# Designing a minibinder against the thioesterase EntH

The target is the proofreading thioesterase EntH from Citrobacter koseri.

Target sequence: MIWKRHLTLDELNATSLNTMVAHLAIVYTRLGDDVLEAEMPVDARTHQPFGLLHGGASAALAETLGSMAGYLMTRDGQCVVGTELNATHHRAVSQGKVRGVCQPLHLGRQSQSWEIVIFDEQGRRCCTCRLGTAVMG

Starting binder sequence: SRLMREILELPEVESVEQRGDTLTVSMRIYPEDAIGARVTMGRILDIAESFGLETKNFPVPYNRRIRRWQLVVRFEDALAIEAN

Structure prediction before any mutation:
Amino acid sequence: MIWKRHLTLDELNATSLNTMVAHLAIVYTRLGDDVLEAEMPVDARTHQPFGLLHGGASAALAETLGSMAGYLMTRDGQCVVGTELNATHHRAVSQGKVRGVCQPLHLGRQSQSWEIVIFDEQGRRCCTCRLGTAVMG
Amino acid sequence: SRLMREILELPEVESVEQRGDTLTVSMRIYPEDAIGARVTMGRILDIAESFGLETKNFPVPYNRRIRRWQLVVRFEDALAIEAN
Repeated sequence: MIWKRHLTLDELNATSLNTMVAHLAIVYTRLGDDVLEAEMPVDARTHQPFGLLHGGASAALAETLGSMAGYLMTRDGQCVVGTELNATHHRAVSQGKVRGVCQPLHLGRQSQSWEIVIFDEQGRRCCTCRLGTAVMG
Repeated sequence: SRLMREILELPEVESVEQRGDTLTVSMRIYPEDAIGARVTMGRILDIAESFGLETKNFPVPYNRRIRRWQLVVRFEDALAIEAN
């Protein structure tokens, strides 16, 4: 596994308490060897005005995943900050939930690049994201 | 109290202070490491839960005067904190 920090899913999800992450009901569901996954509901909490998953909610899911994954690749005394986020929306989702899958594209000493792909319940790609981060500390 | 002593055993915790229904926990965590402060918050809340204590809120501000992240935990019952 690539992670430098060893946190449990419960510890990861505890960081969300009383933040936007919890308000959107984003839940970390899997920390694999080189992947971090989370789910987010598609309902009134994340809908845009016409009842489709808000593109901004998808972006928030991607930012959340990439920032946490970036942090897990740091040592004590370090953290990450997001420097850019790109999101391309491919497919509308109206109900159920989406799953974000975050994997590394580049892991430098001072910068990182993450891919986050968001899928619907049928496994169809709905959004493709890239998050750039700077390592601080 | 037993609760305060268990919280003090966490390596990131510098001090624990009680005022009524509130504990203030100062942490040895870099000002840039808000995620680390929140991980430590989760561990403290788990300890409080193990004592059967319910919380009202738990902000984690960075206190610039003392250069420390501080968890400020308000409990449902101040007497329960003193009993533990």

All structures and effects of edits described here come from computational prediction, not from measurement.

## The loop before helix 2 and the margins of the site

What does D33Y do to a binder loop whose aspartate lies against the target's Y71 and hydrogen-bonds to it? Predicted affinity is far lower, and the binder can no longer be placed reliably on the target. The position probably needs a small polar group, with little room for a ring. The starting design remains the baseline, the best design so far.

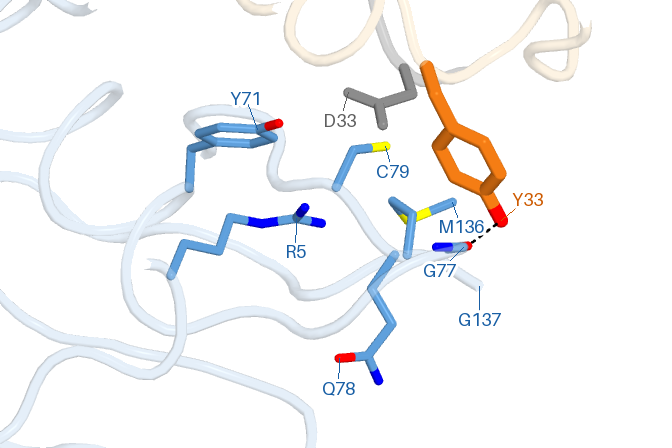
D33Y is shown with the old side chain in gray, the new one in orange and target residues, including R5, Y71 and C79, in blue. Throughout, dashed lines are the polar contacts of just the one model drawn; the text goes by what most predictions agree on, which may be fewer bonds.

Can P59T matter, when this loop proline has no stable contact with the target? The edit is predicted to be advantageous and joins the baseline. Threonine makes no lasting contact either, and the binder's M41 eases away from the target's L17. The contacts do not explain the gain, though replacing proline may let the loop settle differently.

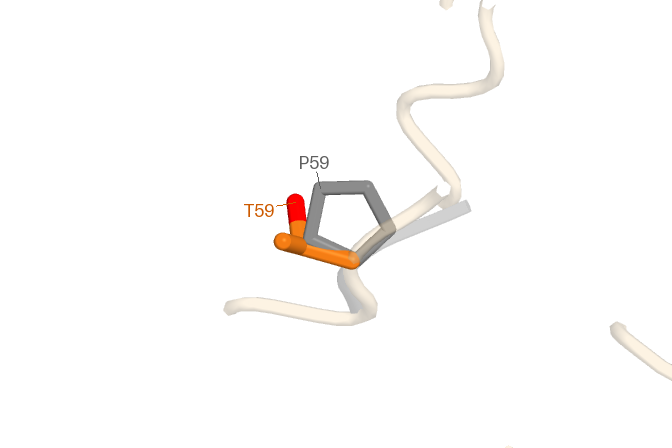
P59T is shown with no target residue near enough to draw.

In helix 2 of the binder, L45 only grazes the target's L17, so what follows from shortening it with L45V? Predicted affinity is lower, and leucine stays. Valine loses touch with the target, while the binder's E32 and M41 come to rest on target residues C79 and L17, respectively. Leucine may help to position the helix.

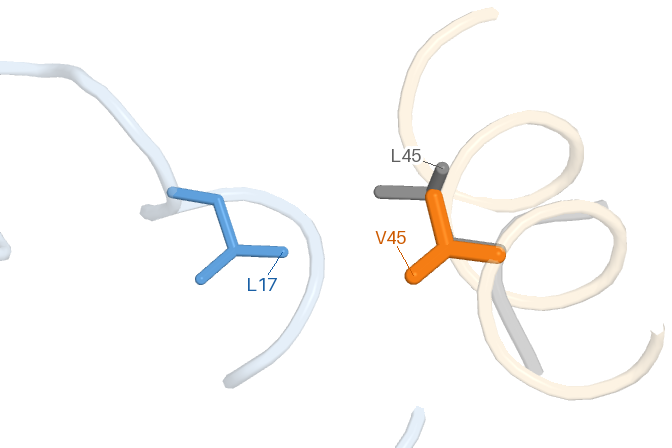
L45V is shown beside the target's L17.

How does a variant with both M4I in helix 1 and D46K in helix 2 fare, given that neither original residue holds a target contact? Its predicted affinity is higher, and both edits are carried forward. I4 stays clear of the target, while K46 just reaches the target's D10. A positive charge in place of a negative one near that aspartate could help, but neither edit is tested alone.

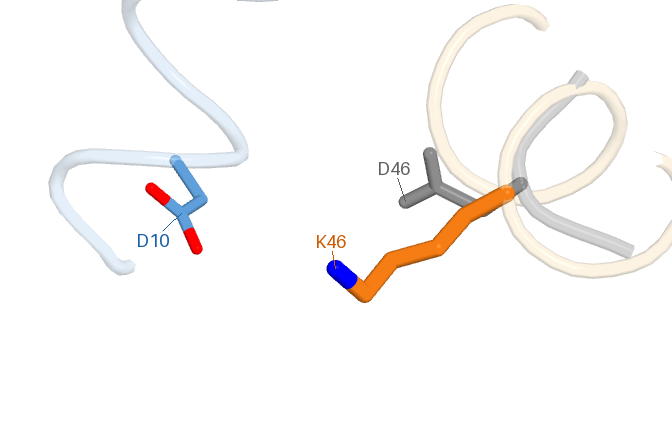
D46K is shown with the target's D10.

Does E82D, which shortens a helix 3 glutamate with no regular partner on the target, make a difference? Predicted affinity is about the same, so the baseline stands. Aspartate keeps the charge and likewise stays out of the interface.

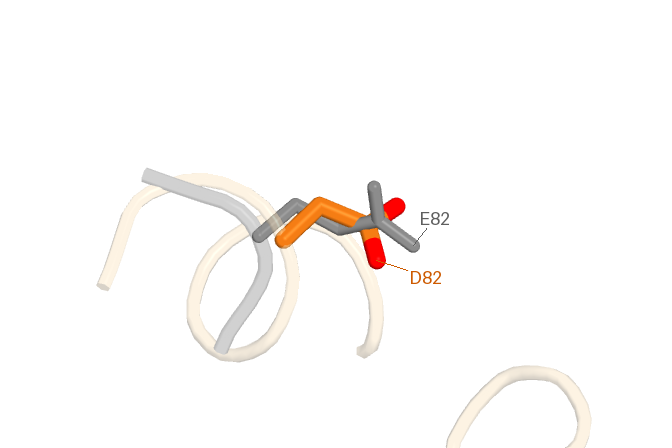
E82D appears with no target residue within drawing distance.

## Helix 2 and the loops on either side

The binder's R38 rests on the target's T15 and hydrogen-bonds to the backbone of T15 and L17. What happens with R38N? The edit is predicted to be severely damaging and is dropped. Asparagine still meets T15 but seems too short to make the backbone bonds. The binder's D33 and G36 also lose their hydrogen bonds to the target's Y71, suggesting a wider shift that new packing elsewhere does not offset.

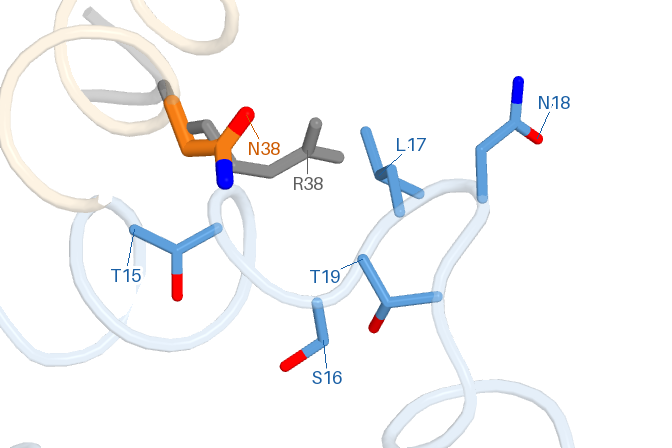
R38N is shown against the target stretch from T15 to T19.

What if Y30L and F58N together replace the loop residues Y30, lying on the target's D76 and G77, and F58, lying on its L17 and N18? Predicted affinity is much lower, and neither edit is kept. L30 meets the target's Q78 instead, N58 only brushes L17 and N18, and the hydrogen bonds to the target's Y71 disappear. The binder's E12 also ends up near the like-charged target residue D76. One or both rings probably help hold the binder in position.

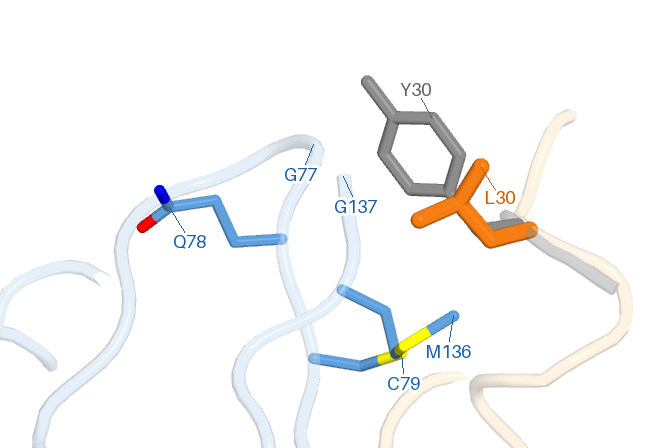
Y30L is shown near target residues G77, Q78 and C79, with the old binder overlaid on the new pose.

Is anything changed by T55V, at a loop threonine that forms no persistent target contact? The edit is predicted to be tolerated, without a gain, and is not adopted. Valine is similar in shape and also finds no partner, so the hydroxyl appears dispensable.

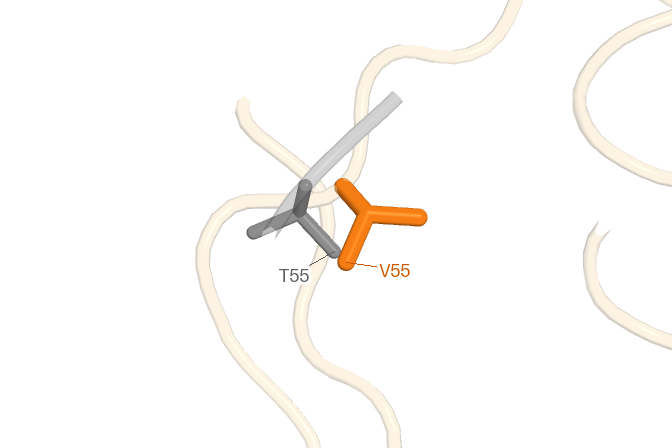
T55V is shown without target residues, as none lies close enough.

How does L45W fare, placing a large ring where the binder's leucine skims the target's L17? Predicted affinity is lower, so the baseline keeps leucine. Tryptophan does press against L17, as does the binder's M41, but the binder's Y30 loses contact with the target's D76. With valine also unfavorable, leucine's size and shape seem to seat the helix best.

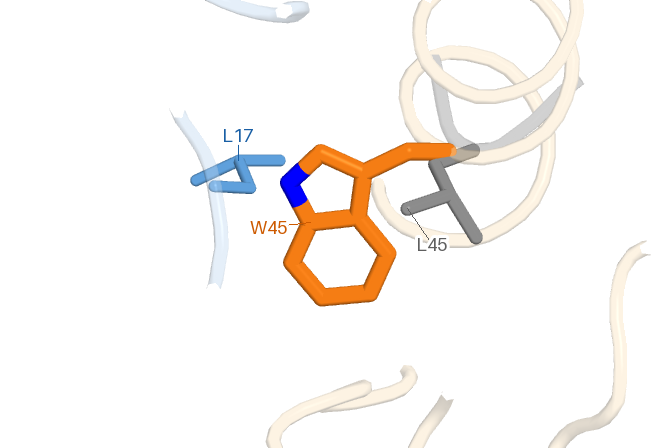
L45W is shown next to the target's L17.

In helix 2, the backbone of G36 hydrogen-bonds to the target's Y71, and V39 sits against the target's L7. What comes of combining G36Y and V39Y? The pair is predicted to be highly damaging and is discarded. The backbone bond survives, and Y39 spreads over target residues L7, E11, T15 and Y71, but the binder's D33 now lies near the negative charge of the target's D76. The added bulk may distort the fit, though the blame cannot be assigned to either edit.

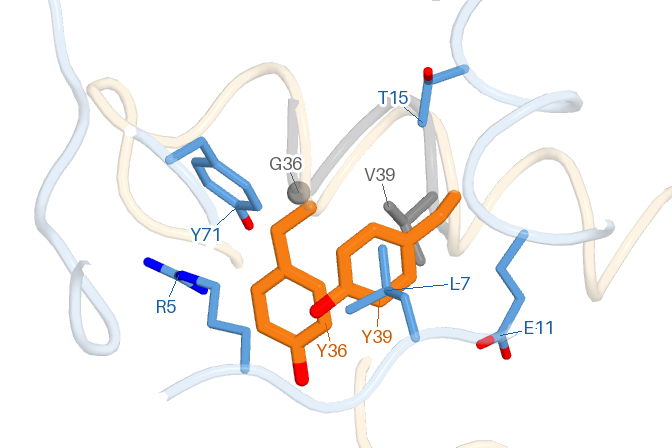
G36Y and V39Y are shown among target residues R5, L7, E11, T15 and Y71.

What does Y30L do alone, removing the ring that covers the target's D76 and G77? Predicted affinity is lower, and tyrosine is retained. Leucine makes only glancing contact with target residues G77, Q78, C79 and G137, and the hydrogen bonds to the target's Y71 are again lost as neighboring contacts rearrange. The ring probably steadies this loop. Since the loss is larger when F58N is included, the binder's F58 appears to contribute too.

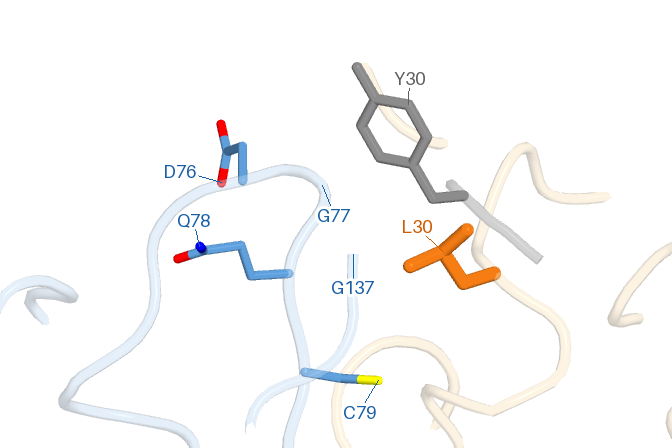
Y30L is shown with target residues D76 to C79 and G137.

## Polar positions around the rim

Consider E14A, in a binder strand with no sustained target contact, together with E32F, where the loop glutamate lightly touches the target's G77 and C79. Does removing these charges matter? Predicted affinity hardly moves, and the baseline is unchanged. A14 remains off the interface and F32 only grazes C79, so neither glutamate seems essential.

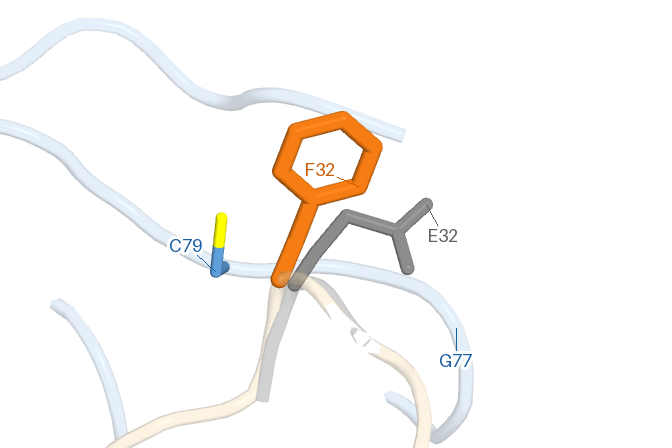
E32F is shown beside the target's G77 and C79.

What about N57S, at a loop asparagine that neighbors the binder's F58 but does not itself engage the target? The edit is predicted to be neutral and is left out. Serine gains no stable contact, which suggests that the interface asks little of this side chain.

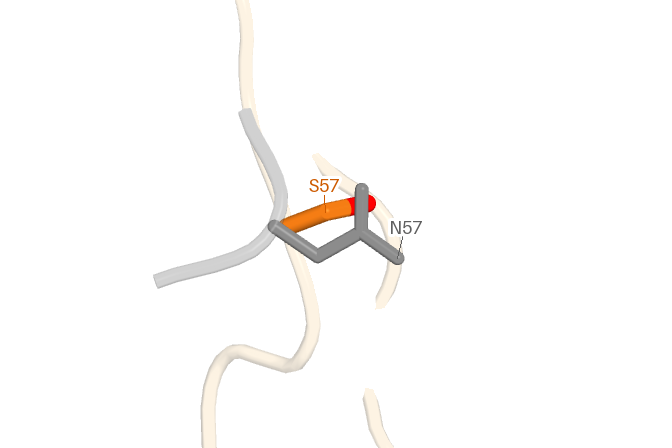
N57S is pictured with no target residue in range.

The baseline's T59 has no fixed partner on the target, so how does T59V compare? Predicted affinity is essentially level, and threonine stays. Valine makes no lasting contact either. The earlier gain at this position therefore probably reflects the loss of proline, or the branched shape these replacements share, more than the hydroxyl.

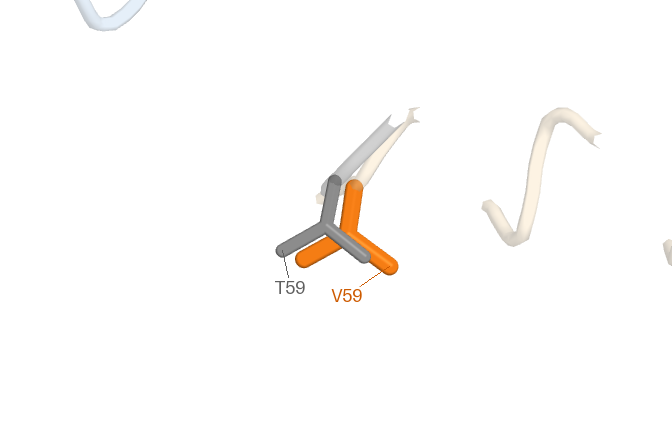
T59V is shown with no part of the target close enough to include.

What happens when R43Q removes the positive charge from a helix 2 salt bridge with the target's E11? The edit is predicted to be tolerated, with no advantage, so arginine remains. Glutamine hydrogen-bonds to the same glutamate, and a neutral polar partner is apparently enough here.

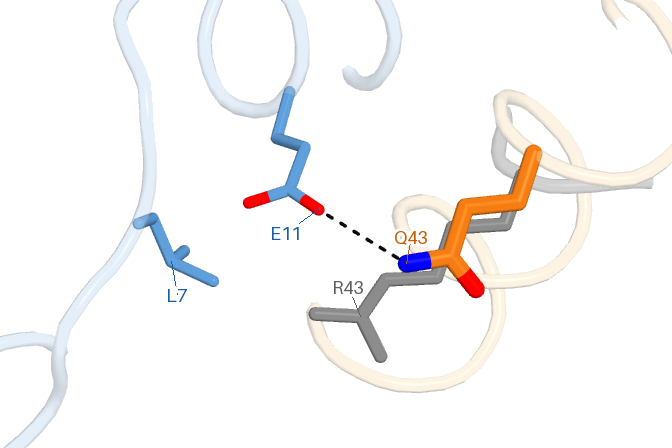
R43Q is shown with the target's L7 and E11.

## The middle of helix 2 and the loop facing the target's G77

The binder's G42 makes faint contact with the target's A14. What does giving it a side chain through G42L do? Predicted affinity is far lower, and glycine is kept. No dependable binding arrangement emerges. The helix probably passes too close to the target here to fit a leucine.

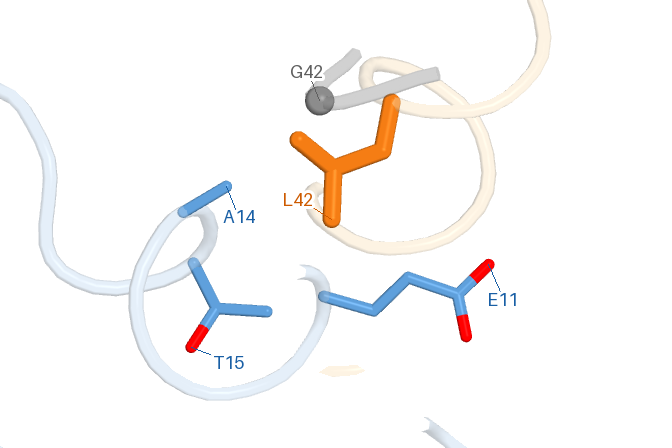
G42L is shown facing target residues E11, A14 and T15.

How does a variant fare with D33F, at the aspartate bonded to the target's Y71, plus M41A, at a methionine that brushes the target's A14 and L17? It is predicted to be very damaging and is set aside. The binder's placement becomes too uncertain to read contacts from. The resemblance to D33Y points toward a poorly fitting ring at position 33, although M41A may contribute.

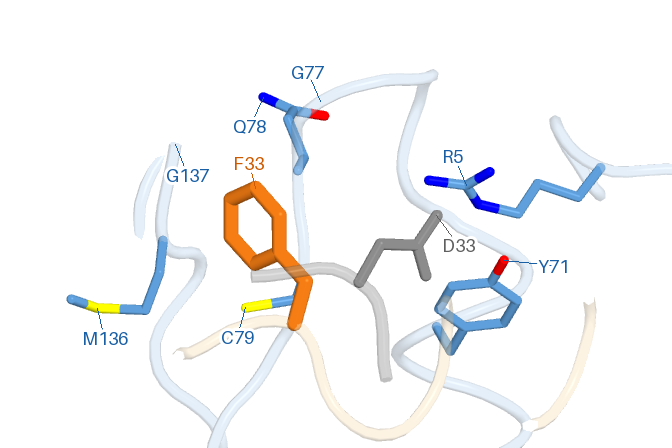
D33F is shown amid target residues including R5, Y71 and C79.

What is the effect of Y30H, which puts a smaller ring where tyrosine leans on the target's D76 and G77? Predicted affinity is about equal, and the baseline keeps tyrosine. Histidine still lies against G77. Set beside Y30L, this suggests that a flat aromatic face suits the exposed backbone at that glycine better than a branched chain does.

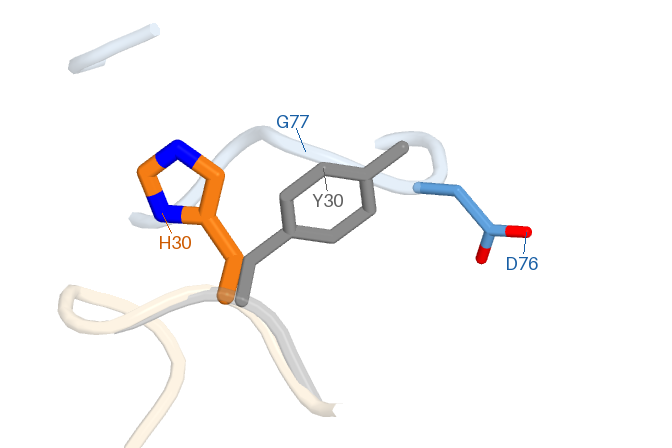
Y30H is shown with the target's D76 and G77.

And what of E32N, which swaps the glutamate skimming the target's G77 and C79 for a shorter, neutral amide? Predicted affinity is higher, and the edit enters the baseline. Asparagine hydrogen-bonds to the backbone of G77 and nestles against C79. The variant containing E32F also removes the charge but brings no gain, so the well-placed amide is the likelier cause.

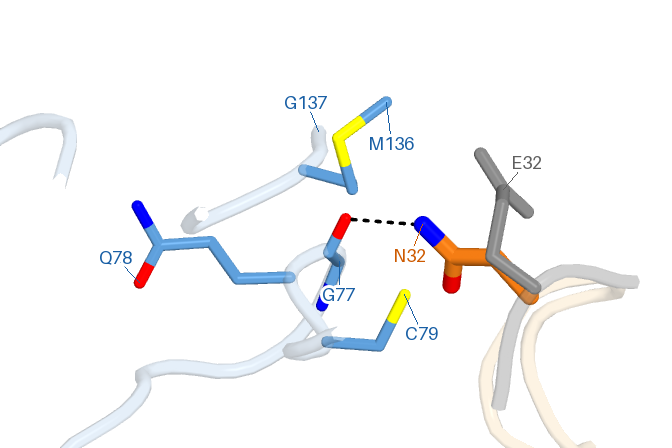
E32N is shown with target residues G77, Q78, C79, M136 and G137.

## The interface as a whole

The best design carries M4I, E32N, D46K and P59T. Its predicted affinity is far higher than that of the start, and its interface is modelled with confidence.

Final binder sequence: SRLIREILELPEVESVEQRGDTLTVSMRIYPNDAIGARVTMGRILKIAESFGLETKNFTVPYNRRIRRWQLVVRFEDALAIEAN

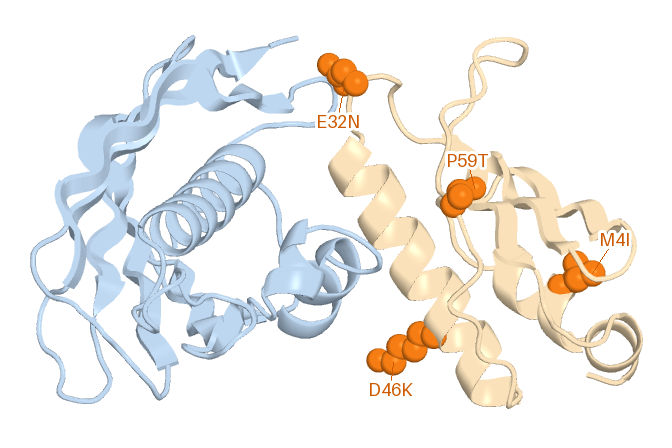
The final complex is shown with the target in pale blue, the binder in pale orange and the side chains that differ from the start as orange spheres.

In the loop before helix 2, the predictions favor an aromatic ring at binder position 30, over the target's G77, and an asparagine at 32 to bond with that glycine's backbone. They favor aspartate at 33, which hydrogen-bonds to the target's Y71 and, in the final design, forms a salt bridge with the target's R5.

Along helix 2, the favored design sets I35 against the target's M68 and Y71, bonds the backbone of G36 to that same tyrosine, and rests a compact V39 on the target's L7 and E11. The predictions prefer a long arginine at 38 to reach the target backbone at T15 and L17, glycine at 42 and leucine at 45, while either arginine or glutamine at 43 can serve the target's E11. Beyond the helix, F58 covers the target's L17 and N18, the backbone of the binder's K56 bonds to N18, and threonine or valine is preferred to proline at 59.

The predictions argue against a large ring at binder position 33, bulk at 42, tyrosines at both 36 and 39, a short side chain at 38, and giving up the rings at 30 and 58. Extra contact alone is a poor guide: several variants touch more of the target in one place while losing the hydrogen bonds to its Y71, and each of those has lower predicted affinity.